Side-chain swaps in a nanobody against an HTH cro/C1-type protein

The target was an HTH cro/C1-type domain-containing protein.

Target sequence: MQVRTRIQELRKQGKITQEELADALGVTRQTIISLENGKYNASLQLAYKIARFFDKTIEEVFLFEEEETVCG

Starting nanobody, numbered sequentially along the chain: QVQLQESGGGLVQAGGSLRLSCAASGTDFSKSTMGWYRQAPGKQREWVAGISRSGFALYADFVKGRFTISRDNAKNTVFLQMNSLKPEDTAVYYCNRIGGDSLGSPDPWGKGTQVTVSS

The two are predicted to dock like this:
Amino acid sequence: MQVRTRIQELRKQGKITQEELADALGVTRQTIISLENGKYNASLQLAYKIARFFDKTIEEVFLFEEEETVCG
Amino acid sequence: QVQLQESGGGLVQAGGSLRLSCAASGTDFSKSTMGWYRQAPGKQREWVAGISRSGFALYADFVKGRFTISRDNAKNTVFLQMNSLKPEDTAVYYCNRIGGDSLGSPDPWGKGTQVTVSS
Repeated sequence: MQVRTRIQELRKQGKITQEELADALGVTRQTIISLENGKYNASLQLAYKIARFFDKTIEEVFLFEEEETVCG
Repeated sequence: QVQLQESGGGLVQAGGSLRLSCAASGTDFSKSTMGWYRQAPGKQREWVAGISRSGFALYADFVKGRFTISRDNAKNTVFLQMNSLKPEDTAVYYCNRIGGDSLGSPDPWGKGTQVTVSS
């Protein structure tokens, strides 16, 4: 299962390396790489911490592959 | 024209404490995640800590509970309380907005504030 995310974009905008973000969140750098590539299901707690840190909702960061039901 | 003014640095003995301040003008940072960074001579700038607009903080691993980031949105100011300082913490410390402006463009860096920790 893949979940596309905006984590790479947000991290790069904040000038934070994958390793730095991983360390801050208590995960491995490989976990961050997998999250950025959509190949890892974050726990709800991890998803919340990431979203809250970037001042986004979970859905703004974790783009679930469903119908585009949100129109402007 | 965002401007950042870091202050509070100085010379301190190992084990000592300093409190850094970052005052911002030219924009309202109360709606943005803010970060502290540091750069030692000959090294790349590295992220130290960040704090979301609501106060949720993350720290680099090397901090190990020694630093605390905080903010006062009414004063458009971010702080870094630095305790148990080590000589390896010697660097110029900068603050900046994580994520840049609303378009994602990076804000300019300030001059920073020098922290020097002697053994």

All structures and binding outcomes described here were computed rather than measured.

The first step put aspartate in place of Pro106 in the nanobody's CDR3 loop, and the modelled interface was essentially unchanged. Proline had only grazed the target's Lys15, and aspartate made no lasting contact despite its complementary charge. The parent sequence, meaning the best design so far, was retained.

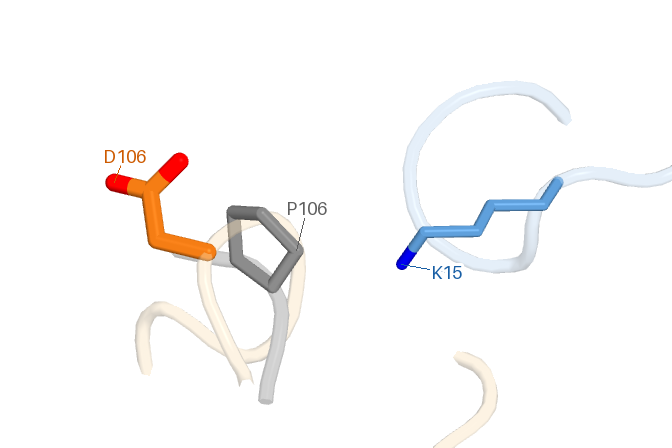
Aspartate in place of Pro106 near Lys15, with the old side chain gray, the new one orange and target residues blue. Dashes in these pictures mark polar contacts in a single prediction; the description keeps to bonds found in a majority of the models.

Aspartate in place of Arg53 and phenylalanine in place of Leu58, both in CDR2, underperformed in silico and were dropped. Arginine had formed a salt bridge with the target's Asp55, while leucine had rested against its Ala24, Leu25 and Phe53. The variant could not be placed reliably on the target. Charge repulsion and crowding were both plausible causes.

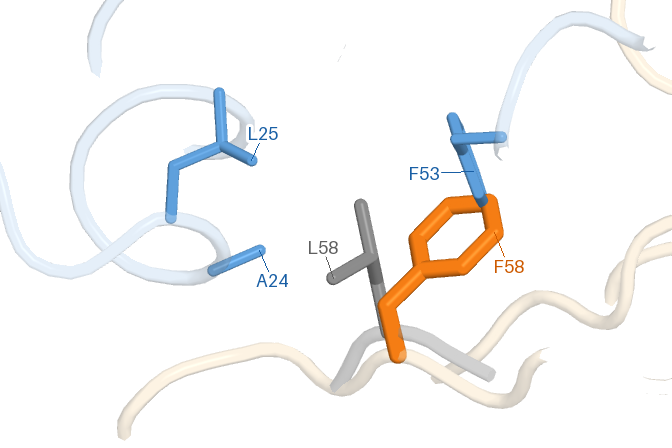
Phenylalanine in place of Leu58, overlaid on the parent's pose beside target Ala24, Leu25 and Phe53.

With threonine in place of Ser54 in CDR2 and serine in place of Gly104 in CDR3, the modelled interface improved. Threonine kept a glancing contact with the target's Arg52 and added one with its Asp55. Position 104 stopped brushing target Gln13, and the nanobody's Arg53 lost its packing against Asp55. These small shifts did not explain the gain. Both swaps entered the parent sequence.

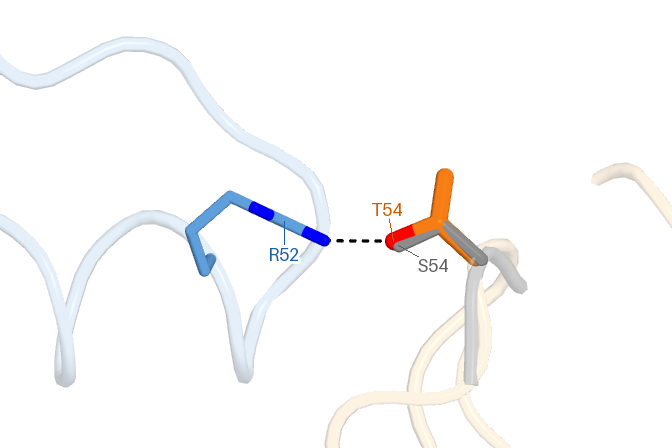
Threonine in place of Ser54, beside target Arg52.

Tyrosine in place of Phe56 in CDR2 was predicted to stabilize the complex and was kept. Both rings lay against the target's Lys49, Arg52 and Phe53. The added hydroxyl may have suited a site bordered by charged groups, although no new hydrogen bond appeared. The gain came despite the nanobody's Asp61 now sitting near the like charge of target Asp23.

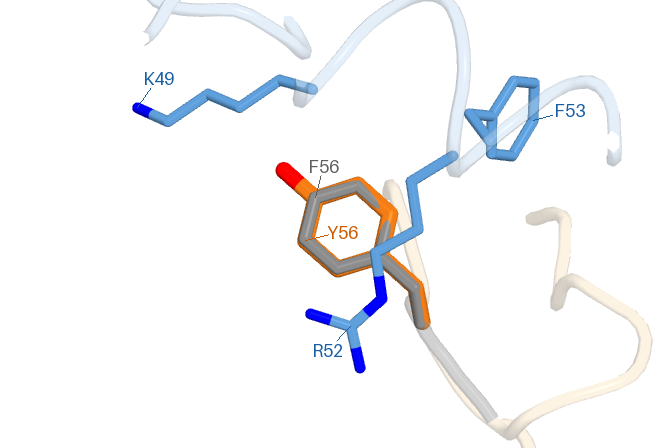
Tyrosine in place of Phe56, with target Lys49, Arg52 and Phe53.

The next step combined arginine in place of Gly99 with proline in place of Asp101, both in CDR3. The modelled interface deteriorated sharply. Glycine had just reached the target's Gln13, whereas arginine pressed against its positively charged Lys56. Proline also removed the salt bridge from Asp101 to that lysine. An attraction had apparently been traded for a repulsion, and the pair was discarded.

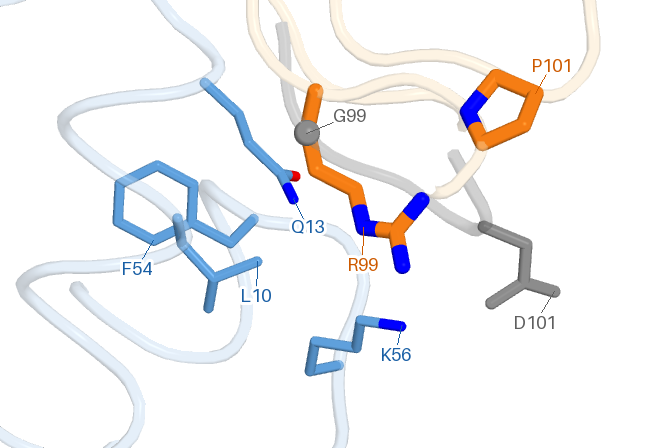
Arginine in place of Gly99 and proline in place of Asp101, with target Leu10, Gln13, Phe54 and Lys56.

Tryptophan in place of Leu58 underperformed badly in silico, leaving the parent sequence as it was. Leucine's packing against target Ala24, Leu25 and Phe53 gave way to an uncertain binding arrangement. This hydrophobic patch probably lacked room for a double ring.

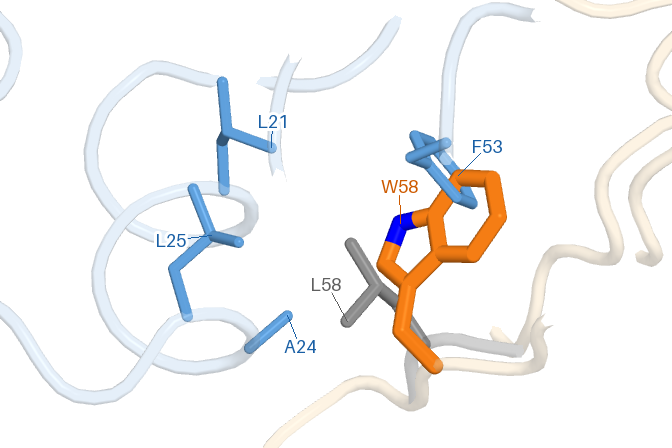
Tryptophan in place of Leu58, overlaid on the parent's pose with target Leu21, Ala24, Leu25 and Phe53.

Serine in place of Arg53 outperformed the parent sequence in silico and was carried forward. The backbone hydrogen bond to the target's Asp55 survived, and a side-chain hydrogen bond replaced the salt bridge. Exposed salt bridges often contribute little because they compete with water, and a short hydroxyl side chain may have engaged the aspartate with less loss of flexibility.

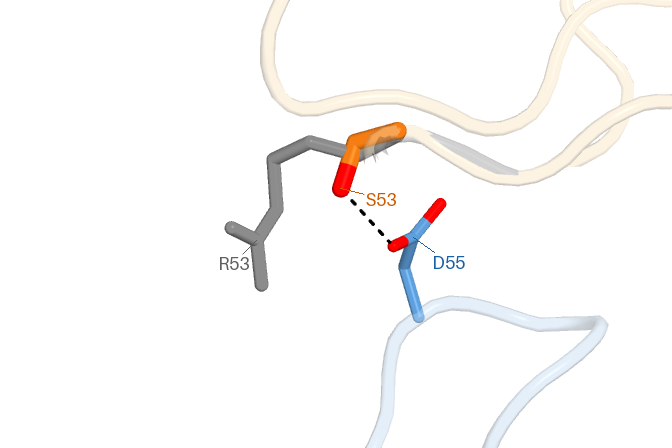
Serine in place of Arg53, beside target Asp55.

Isoleucine in place of Thr33 in CDR1 was predicted to destabilize the complex severely and was rejected. Threonine had packed against the target's Phe53, hydrogen-bonded to that residue's backbone, and bonded to target Asp55 through both side chain and backbone. No dependable pose emerged with isoleucine, which is also branched but is larger and lacks the hydroxyl that probably anchored this network.

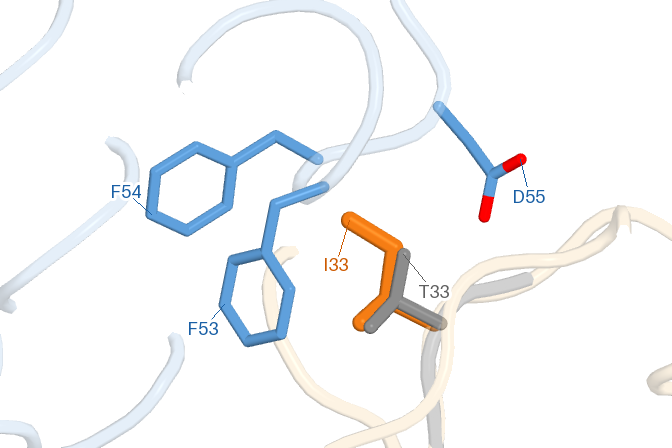
Isoleucine in place of Thr33, overlaid on the parent's pose with target Phe53, Phe54 and Asp55.

Phenylalanine in place of both Leu58 and Tyr59 in CDR2 fell far short of the parent sequence in silico and was set aside. The model could not settle how the variant bound. Tyr59 had only skimmed the target's Ala24, so suspicion fell on disturbing the better-packed Leu58, though this step could not separate the swaps.

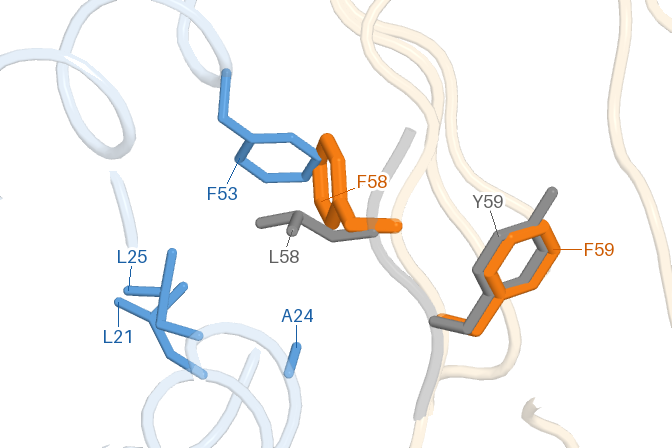
Phenylalanine in place of Leu58 and Tyr59, overlaid on the parent's pose with target Leu21, Ala24, Leu25 and Phe53.

Alanine in place of Gly99, together with proline in place of Asp101, improved the modelled interface, and both were adopted. Where glycine had grazed target Gln13, alanine set a methyl group against target Phe54. Asp101 had no persistent target contact in this parent, and neither did proline. Extra packing or a stiffer loop could have helped. Since proline featured in both pairings, the earlier loss more likely came from arginine at 99.

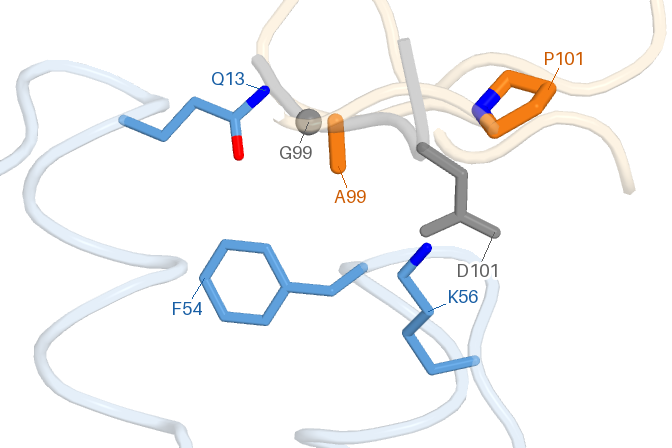
Alanine in place of Gly99 and proline in place of Asp101, with target Gln13, Phe54 and Lys56.

A large predicted destabilization followed from arginine in place of Ser52 in CDR2, so serine stayed. It had sat against the target's Phe53, and the variant had no well-defined pose. A long, charged side chain probably could not fit there.

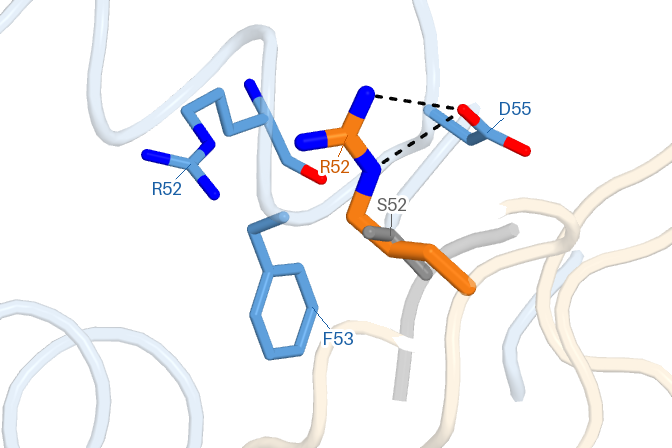
Arginine in place of Ser52, with target Arg52, Phe53 and Asp55.

With glutamate in place of Ser53, the modelled interface deteriorated greatly, and the swap was dropped. The backbone bond to target Asp55 remained, but serine's side-chain bond was lost, two negative charges came together, and the nanobody shifted on the target. Repulsion was the likely cause, and it may also have affected the earlier aspartate here.

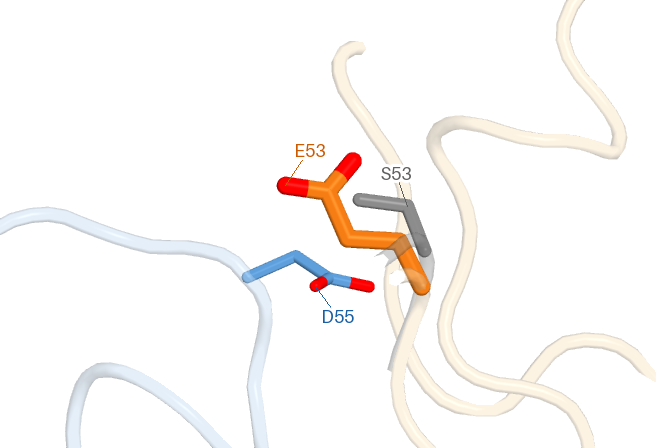
Glutamate in place of Ser53, beside target Asp55.

Isoleucine in place of Tyr56 and glutamate in place of Tyr59 underperformed by a wide margin in silico and were not kept. Isoleucine still met the target's Arg52 but lost its Lys49 and Phe53, suggesting that a broad ring was needed to span them. Position 59 still only brushed target Ala24. The backbone hydrogen bond from the nanobody's Gly100 to target Lys56 also disappeared.

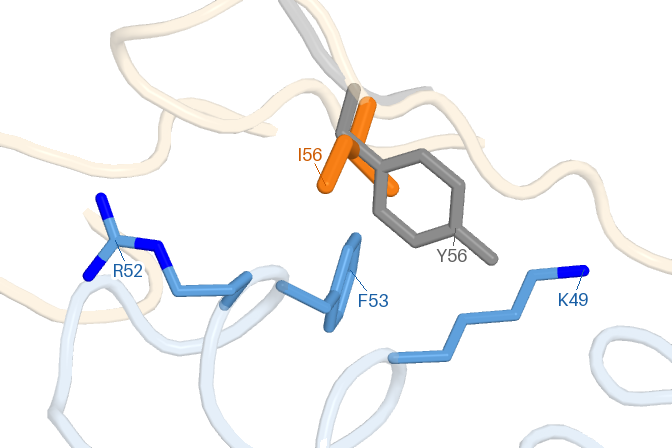
Isoleucine in place of Tyr56, with target Lys49, Arg52 and Phe53.

Another step placed asparagine in place of Leu58 and valine in place of Gly100 in CDR3. The pair was predicted to destabilize the complex strongly and was discarded. With no trustworthy pose, the cause remained open. Asparagine brought a polar group to the target's hydrophobic Ala24, Leu25 and Phe53, while valine may have hindered the backbone shape that let glycine bond to target Lys56.

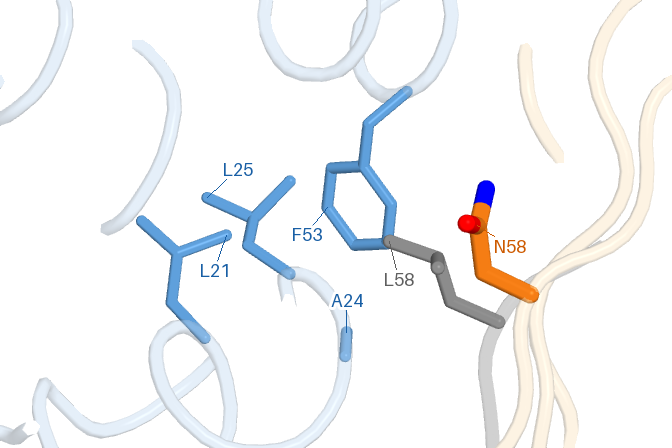
Asparagine in place of Leu58, with target Leu21, Ala24, Leu25 and Phe53.

Valine in place of Leu103 in CDR3 performed about level with the parent sequence in silico, and leucine stayed. The shorter side chain reduced packing on target Gln13 to a light touch, so that contact apparently contributed little.

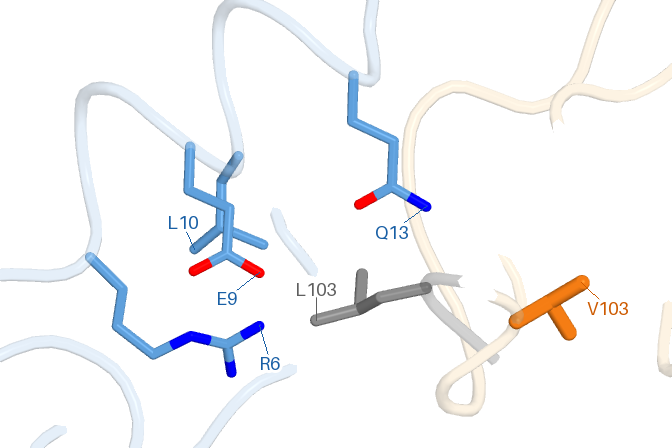
Valine in place of Leu103, with target Arg6, Glu9, Leu10 and Gln13.

Leucine in place of Ala99 made the modelled interface deteriorate steeply and was rejected. It kept alanine's contact with target Phe54 and also reached target Leu10 and Gln13. However, the nanobody's Ile98 lost its packing on target Ile16, and Gly100 lost its bond to target Lys56. The extra bulk seemed to gain contacts by displacing its neighbours.

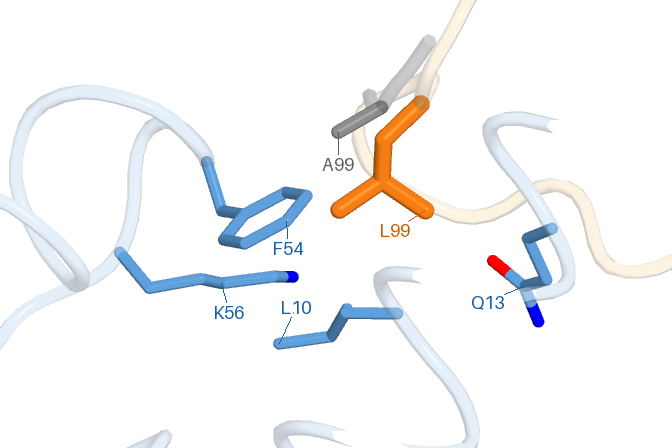
Leucine in place of Ala99, with target Leu10, Gln13, Phe54 and Lys56.

Isoleucine in place of Ala99 with glycine in place of Ser102, also in CDR3, underperformed in silico, and the parent sequence stood. Isoleucine reached the same target residues as leucine had, and Gly100 again lost its bond to target Lys56. Glycine gave up serine's faint contact with target Gln13. The pattern suggested crowding at 99, although the second swap may have contributed.

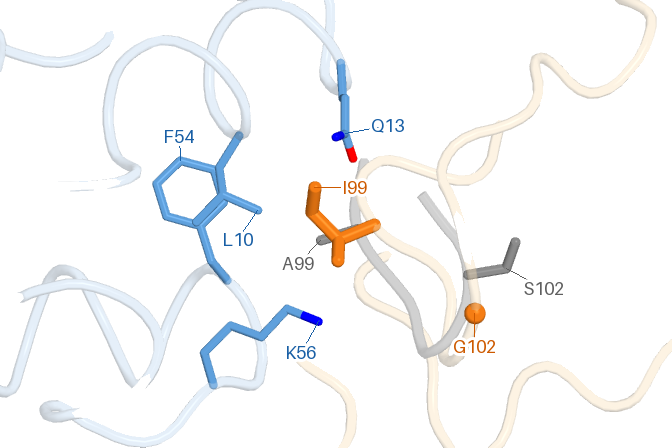
Isoleucine in place of Ala99 and glycine in place of Ser102, with target Leu10, Gln13, Phe54 and Lys56.

The best design carried Ser53, Thr54, Tyr56, Ala99, Pro101 and Ser104. It far outperformed the starting nanobody in silico, and its interface was predicted with confidence.

Final sequence: QVQLQESGGGLVQAGGSLRLSCAASGTDFSKSTMGWYRQAPGKQREWVAGISSTGYALYADFVKGRFTISRDNAKNTVFLQMNSLKPEDTAVYYCNRIAGPSLSSPDPWGKGTQVTVSS

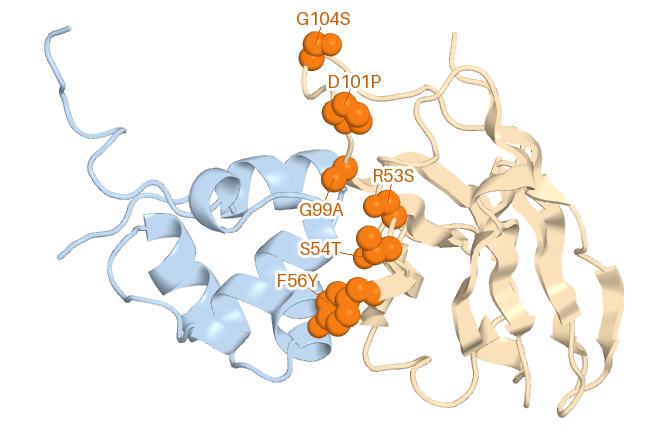
The whole final complex, with the target pale blue, the nanobody pale orange and the changed side chains as orange spheres.

Against this target, the predictions favored surrounding its Phe53 with closely fitted nanobody side chains: a small residue at 52, an aromatic ring at 56, preferably tyrosine, and leucine at 58. Target Asp55 was best met by the short hydroxyl side chains of Thr33 and Ser53. In CDR3, the models favored Ile98 against target Ile16, Phe53 and Phe54, alanine at 99, and Gly100 with its backbone bond to target Lys56. The framework's Tyr37, Trp47, Asp61 and Trp109 also contacted the target but were never varied, while swaps at 103 and 106 mattered little.

The predictions argued against negative charge beside target Asp55, positive charge beside target Lys56, removal of the hydroxyl at 33, and added bulk at 52, 58 or 99. They favored modest swaps that preserved the existing backbone hydrogen bonds over large side chains that simply touched more of the target.